Q: An arginine projects from a helix of this target, an ArsR family transcriptional regulator from the Bacteroidota/Chlorobiota group, toward a 92-residue minibinder.

The target sequence is: MNSDVCDISIIHQDQVDRVAKAMASGPSASAMADFLKALADPTRLKVIQALHHAELCVCDLASLVGISVSGLSHQLRYLRNKNIVKFRKEGKLAYYSLTDEHISQLLDLVSEHISEI

The starting binder is: SEENLSPEARAILEEFERRAQELEAQGASPQEINRVAHEMALRFAAENGLDEKDARDWIFIVLGSPDEPFSVADIIKSFEQLIEVLDEDAQQ

Co-folded model of the target and the binder:
Amino acid sequence: MNSDVCDISIIHQDQVDRVAKAMASGPSASAMADFLKALADPTRLKVIQALHHAELCVCDLASLVGISVSGLSHQLRYLRNKNIVKFRKEGKLAYYSLTDEHISQLLDLVSEHISEI
Amino acid sequence: SEENLSPEARAILEEFERRAQELEAQGASPQEINRVAHEMALRFAAENGLDEKDARDWIFIVLGSPDEPFSVADIIKSFEQLIEVLDEDAQQ
């Protein structure tokens, strides 16, 4: 059984305080983890990847992702409630897109990282 | 947007939020509240002369099936989005 404390009990309090203050000024770790969980599903990622390339109606998106319209609609509602996707009405069709460029940028960074592993 | 909503749409949004809060306080599940959302949206569509099939399609796109397990807050947000879509059709 190893020790779970530092081998040297030295706390650099000034640095700890500075970092703690910086961490408190942004979103909580819990909020960030909740958002990232929305992306941690292959089907949802496939939906988001498709929308990264184009705004798509529900039927075309379902065909592209390879799931039923009902299954896709569930994924889109989940993503919409997390503010990852948005829709607009055009006639009788719902067209989905990513909410902003930050989602697209995140996908690019993840893809780049995975390609370098 | 909320600024373009008819008085009927504004009224049903206020009514649903009030009912959802009352049901939640009484221990109703989110599924029970979502079923009420479905019923109220269908009533709104019918009272405003919308095609039933088109209305049901929009209801399922936005709210899902009545039994889907979303939070009450998510159901209220989705109901607002749905009424905006239906009201747009009703005003045309």

How do they meet?

A: That arginine, target R77, touches the backbone of the binder's third helix and the loop after it. Binder W58 lies against target F87, K89, L93 and A94, while the binder's fourth helix runs past target R80 and N81. All structures and outcomes here are computed, and none is confirmed by experiment.

Q: With the start as the parent sequence, how does F60R+S78T fare?

A: It is predicted to be harmful. In the parent, the backbone of binder F60 hydrogen-bonds to target R77, and binder S78 bonds to target R80. The candidate cannot be placed reliably, and neither replacement can be blamed alone.

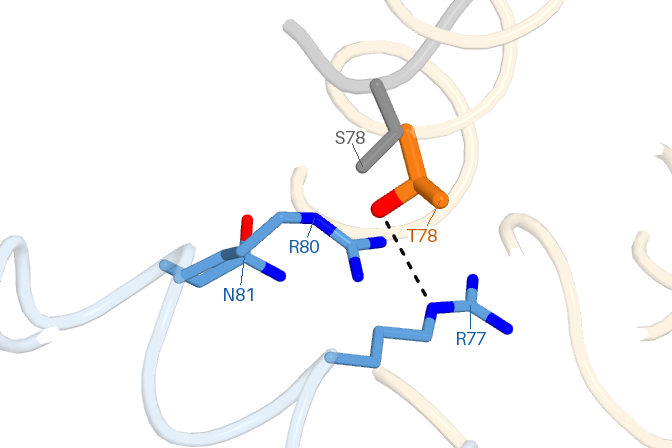
S78T beside target R77, R80 and N81, with the old side chain gray, the new one orange and target residues blue. Throughout, dashed lines are the polar contacts of just the one model drawn; only those that persist from model to model count as bonds in the text.

Q: What about D54E, in the third helix?

A: Predicted affinity is about the same, so the parent stays. The longer glutamate still rests against target K92 but loses aspartate's salt bridge to it, suggesting that this charge pair contributes little.

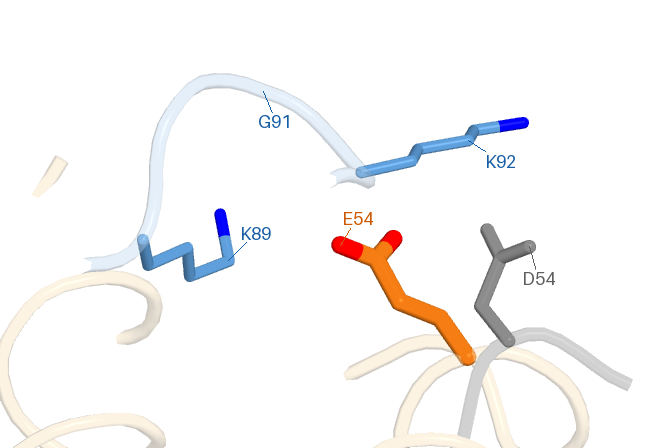
D54E near target K89, G91 and K92.

Q: And D54Q+L63R, in the same helix?

A: The calculation strongly disfavors it. Glutamine removes the charge facing target K92, and arginine replaces a leucine that grazes target R77. Repulsion between the arginines is plausible, but there is no trustworthy model of this complex.

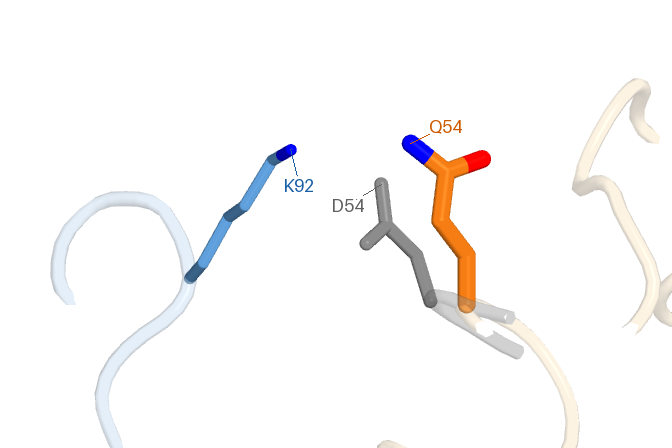
D54Q near target K92, with the variant laid onto the earlier design's pose.

Q: What does S78D do in the fourth helix?

A: It is predicted to be helpful, and this candidate becomes the parent sequence. Serine hydrogen-bonds to target R80, whereas aspartate forms salt bridges with target R77 and R80 and a hydrogen bond to N81. Elsewhere, binder N34, W58 and F60 gain contacts with target R77, K92 and S70, respectively. A short polar group reaching beyond serine seems to suit this basic patch.

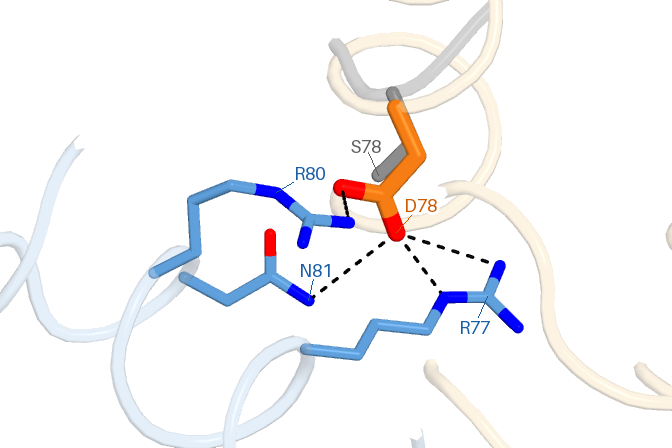
S78D with target R77, R80 and N81.

Q: How does D54E+Q81M compare with that parent?

A: Predicted affinity is lower, so both are dropped. Binder E54 keeps the salt bridge to target K92 this time. Binder M81 trades glutamine's hydrogen bond with target R80 for nonpolar contact with R80 and F87. These contacts do not clearly explain the decline.

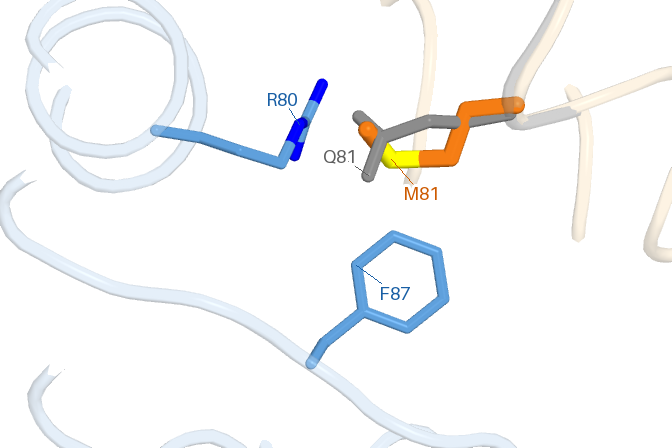
Q81M beside target R80 and F87.

Q: What happens with D74R, in the fourth helix?

A: This replacement is disfavored. Either side chain touches target N81, but binder N34 loses its bond to target R77, binder D78 sits less snugly against that arginine, and binder W58 leaves target K92. Added positive charge may unsettle an already basic neighborhood.

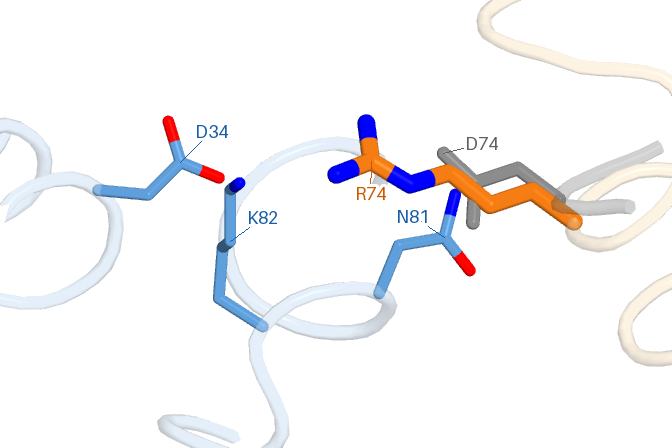
D74R near target D34, N81 and K82.

Q: And F70Q, in the binder's loop?

A: It is predicted to be harmless, though it is not adopted. Phenylalanine lies against target H74, R77 and Y78, while glutamine only brushes R77 and N81. The ring's contacts apparently matter less than their extent suggests.

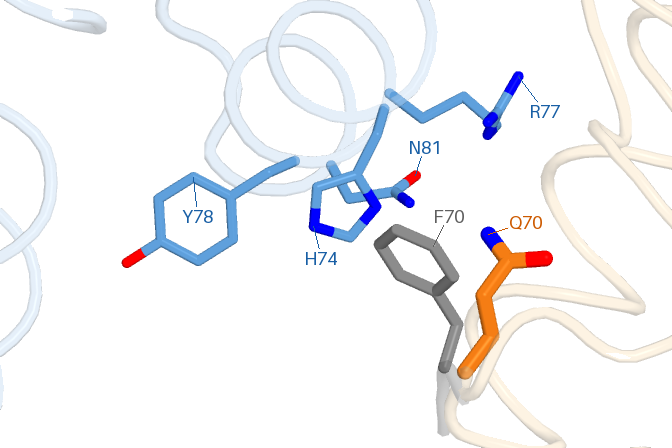
F70Q with target H74, R77, Y78 and N81.

Q: What does D78N give?

A: Predicted affinity hardly moves, and aspartate stays. Asparagine gives up the salt bridges and retains just a hydrogen bond to target R80, while binder backbone bonding to target R77 shifts from L63 to F60. Charge alone therefore seems insufficient to explain aspartate's advantage over serine.

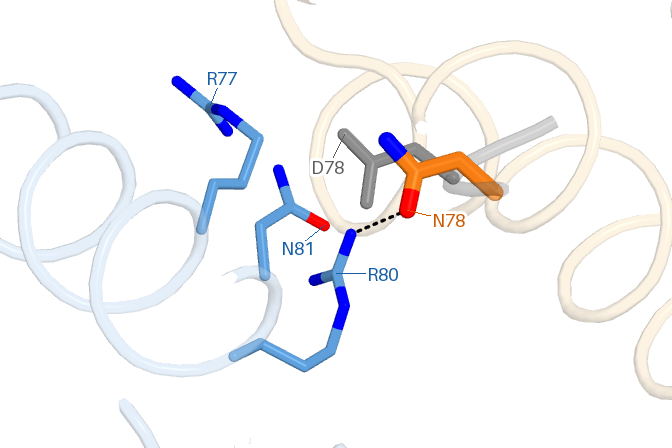
D78N beside target R77, R80 and N81.

Q: How about V62E, in the third helix?

A: It is predicted to be very harmful. Binder V62 sits against target F87, with its backbone bonded to target R80. The candidate has no dependable placement, but burying a charge against an aromatic ring is a likely cost.

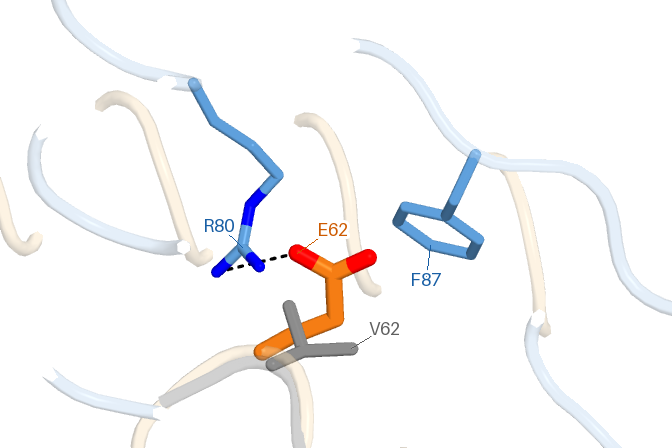
V62E near target R80 and F87.

Q: And D78N+D89S?

A: The calculation is indifferent, so the parent stands. Binder N78 again bonds to target R80, and binder S89 swaps a salt bridge with target K89 for a hydrogen bond. Neutral polar groups appear adequate at both positions.

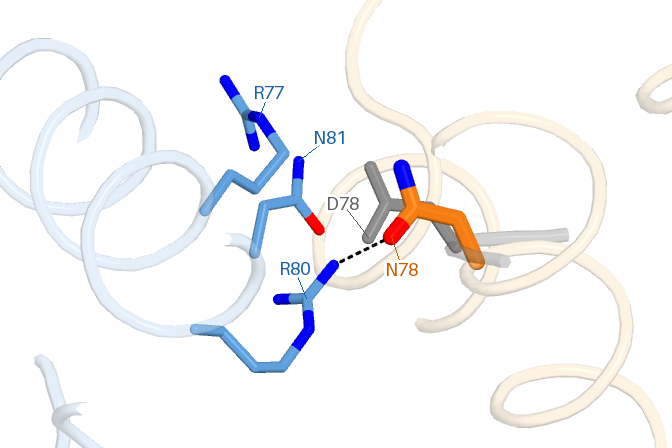
D78N with target R77, R80 and N81.

Q: What comes of F60L+I75T?

A: Predicted affinity is higher, and both replacements enter the parent sequence. Binder L60 keeps phenylalanine's contact with target S70 and adds a backbone hydrogen bond to target S73. In the fourth helix, isoleucine only skims target R77, whereas threonine, which carries a hydroxyl, hydrogen-bonds to it. Either change could account for the gain.

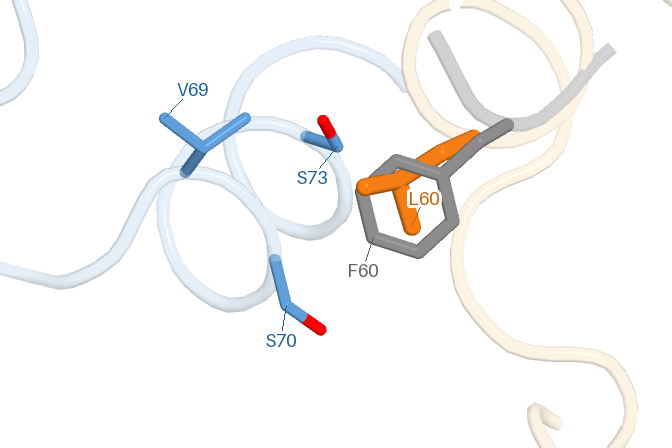
F60L beside target V69, S70 and S73.

Q: From there, what does I61T+V62E do?

A: Predicted affinity is much lower. Binder I61 rests on target A94, while threonine makes only glancing contacts. Binder E62 keeps valine's contacts and adds a salt bridge to target R80, yet still lies against target F87. That bridge may not repay the cost of stripping water from the charge, consistent with V62E alone, though threonine may contribute.

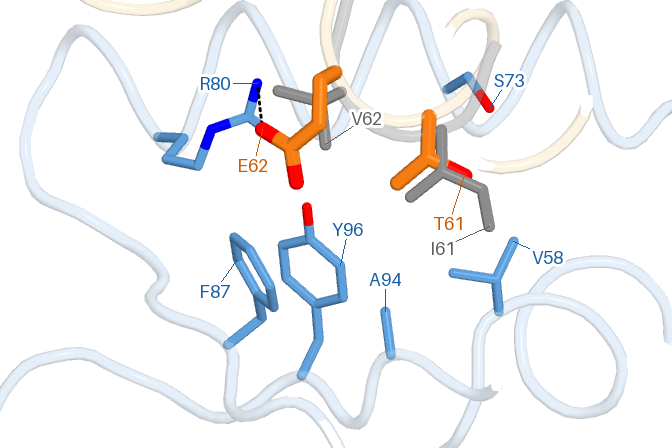
I61T+V62E with target V58, S73, R80, F87, A94 and Y96.

Q: What about Q81M by itself?

A: It is predicted to be harmless but is not kept. Methionine again exchanges the hydrogen bond to target R80 for contact with R80 and F87, and binder S65 gains a bond to target S70. The trade looks roughly even.

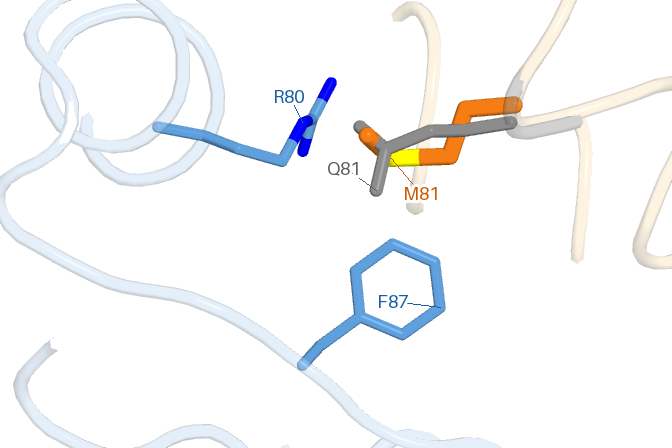
Q81M near target R80 and F87.

Q: And D78E+E88R?

A: The pair is heavily disfavored by the calculation. Binder E78 still pairs with target R77 and bonds to N81, but loses the bridge to R80. Binder E88 lightly touches target K89, while arginine finds no lasting partner. Glutamate may be too long, or the new positive charge unwelcome; the candidate cannot separate these.

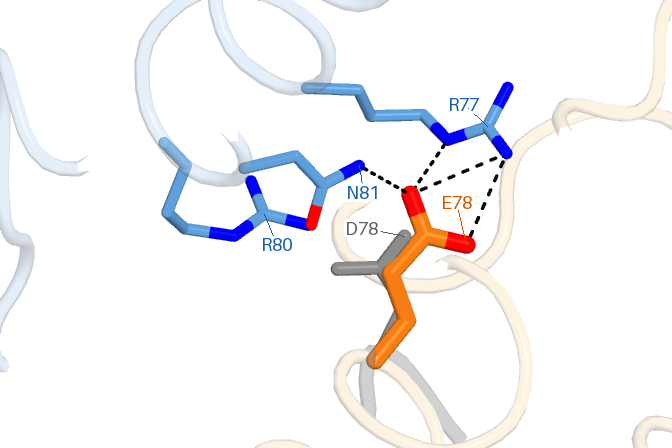
D78E beside target R77, R80 and N81.

Q: How does I61V fare?

A: Predicted affinity is essentially unchanged, and isoleucine remains. The smaller valine touches target V58 instead of A94, so this nonpolar patch seems to accept either branched hydrocarbon.

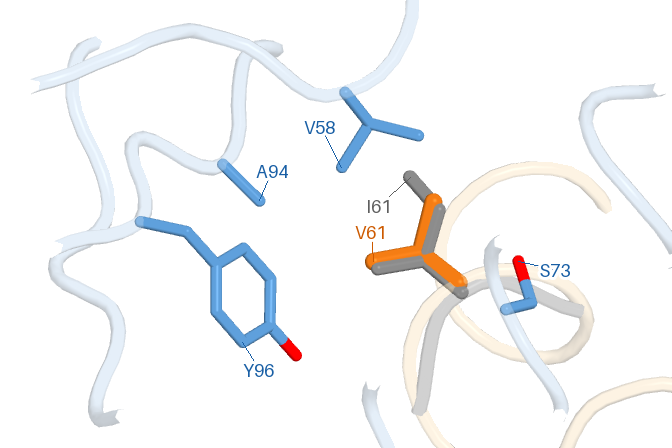
I61V with target V58, S73, A94 and Y96.

Q: What about D74P+Q81M?

A: The predicted effect is neutral, and neither is retained. Binder P74 gives up aspartate's contact with target N81 and scarcely reaches R77, while binder M81 again meets target R80 and F87. New backbone bonds to target S70, S73 and R77 may offset contacts lost elsewhere, including at K92 and L93.

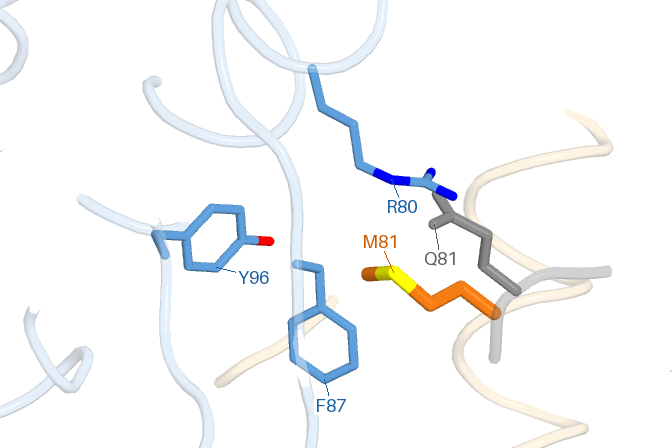
Q81M beside target R80, F87 and Y96.

Q: And A73G, in the fourth helix?

A: It is predicted to be harmless, leaving the parent in place. Neither alanine nor glycine makes a persistent contact with the target, which probably explains the indifference.

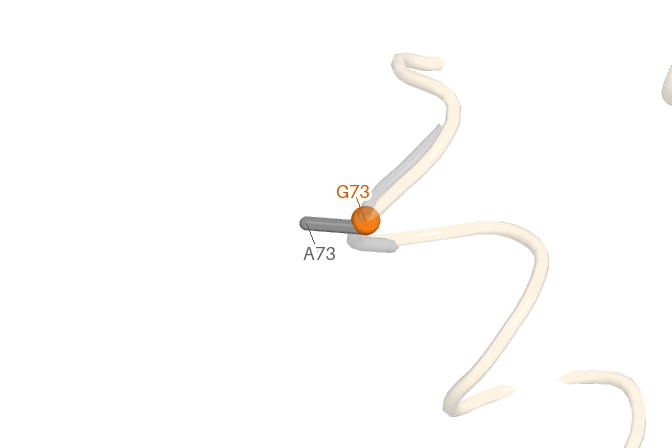
A73G, with no target residue close enough to be drawn.

Q: Which design comes out best overall?

A: The one carrying F60L+I75T+S78D, with a confidently modelled interface and much higher predicted affinity than the start.

Its sequence is: SEENLSPEARAILEEFERRAQELEAQGASPQEINRVAHEMALRFAAENGLDEKDARDWILIVLGSPDEPFSVADTIKDFEQLIEVLDEDAQQ

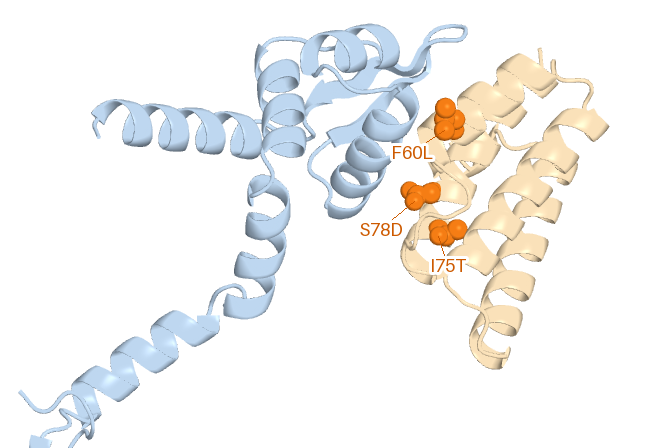
The final complex, with the target pale blue, the binder pale orange and side chains that differ from the start as orange spheres.

Q: What does this target want from a binder?

A: The predictions favor short polar side chains facing target R77, R80 and N81: aspartate at binder position 78, with asparagine about as good. Threonine at binder 75 and leucine at 60 are favored as a pair. Against the target strands bearing F87 and A94, they favor nonpolar binder residues, with valine at 62 and isoleucine or valine at 61. Binder W58 and V85 also cover that surface, though no candidate tests them. Binder positions 54, 70, 73, 81 and 89 tolerate some change, although D54E+Q81M is disfavored.

The calculation argues against glutamate at binder 62, even when it forms a salt bridge, and against adding arginine near this basic surface. Every candidate that introduces one is disfavored, though only D74R isolates the effect.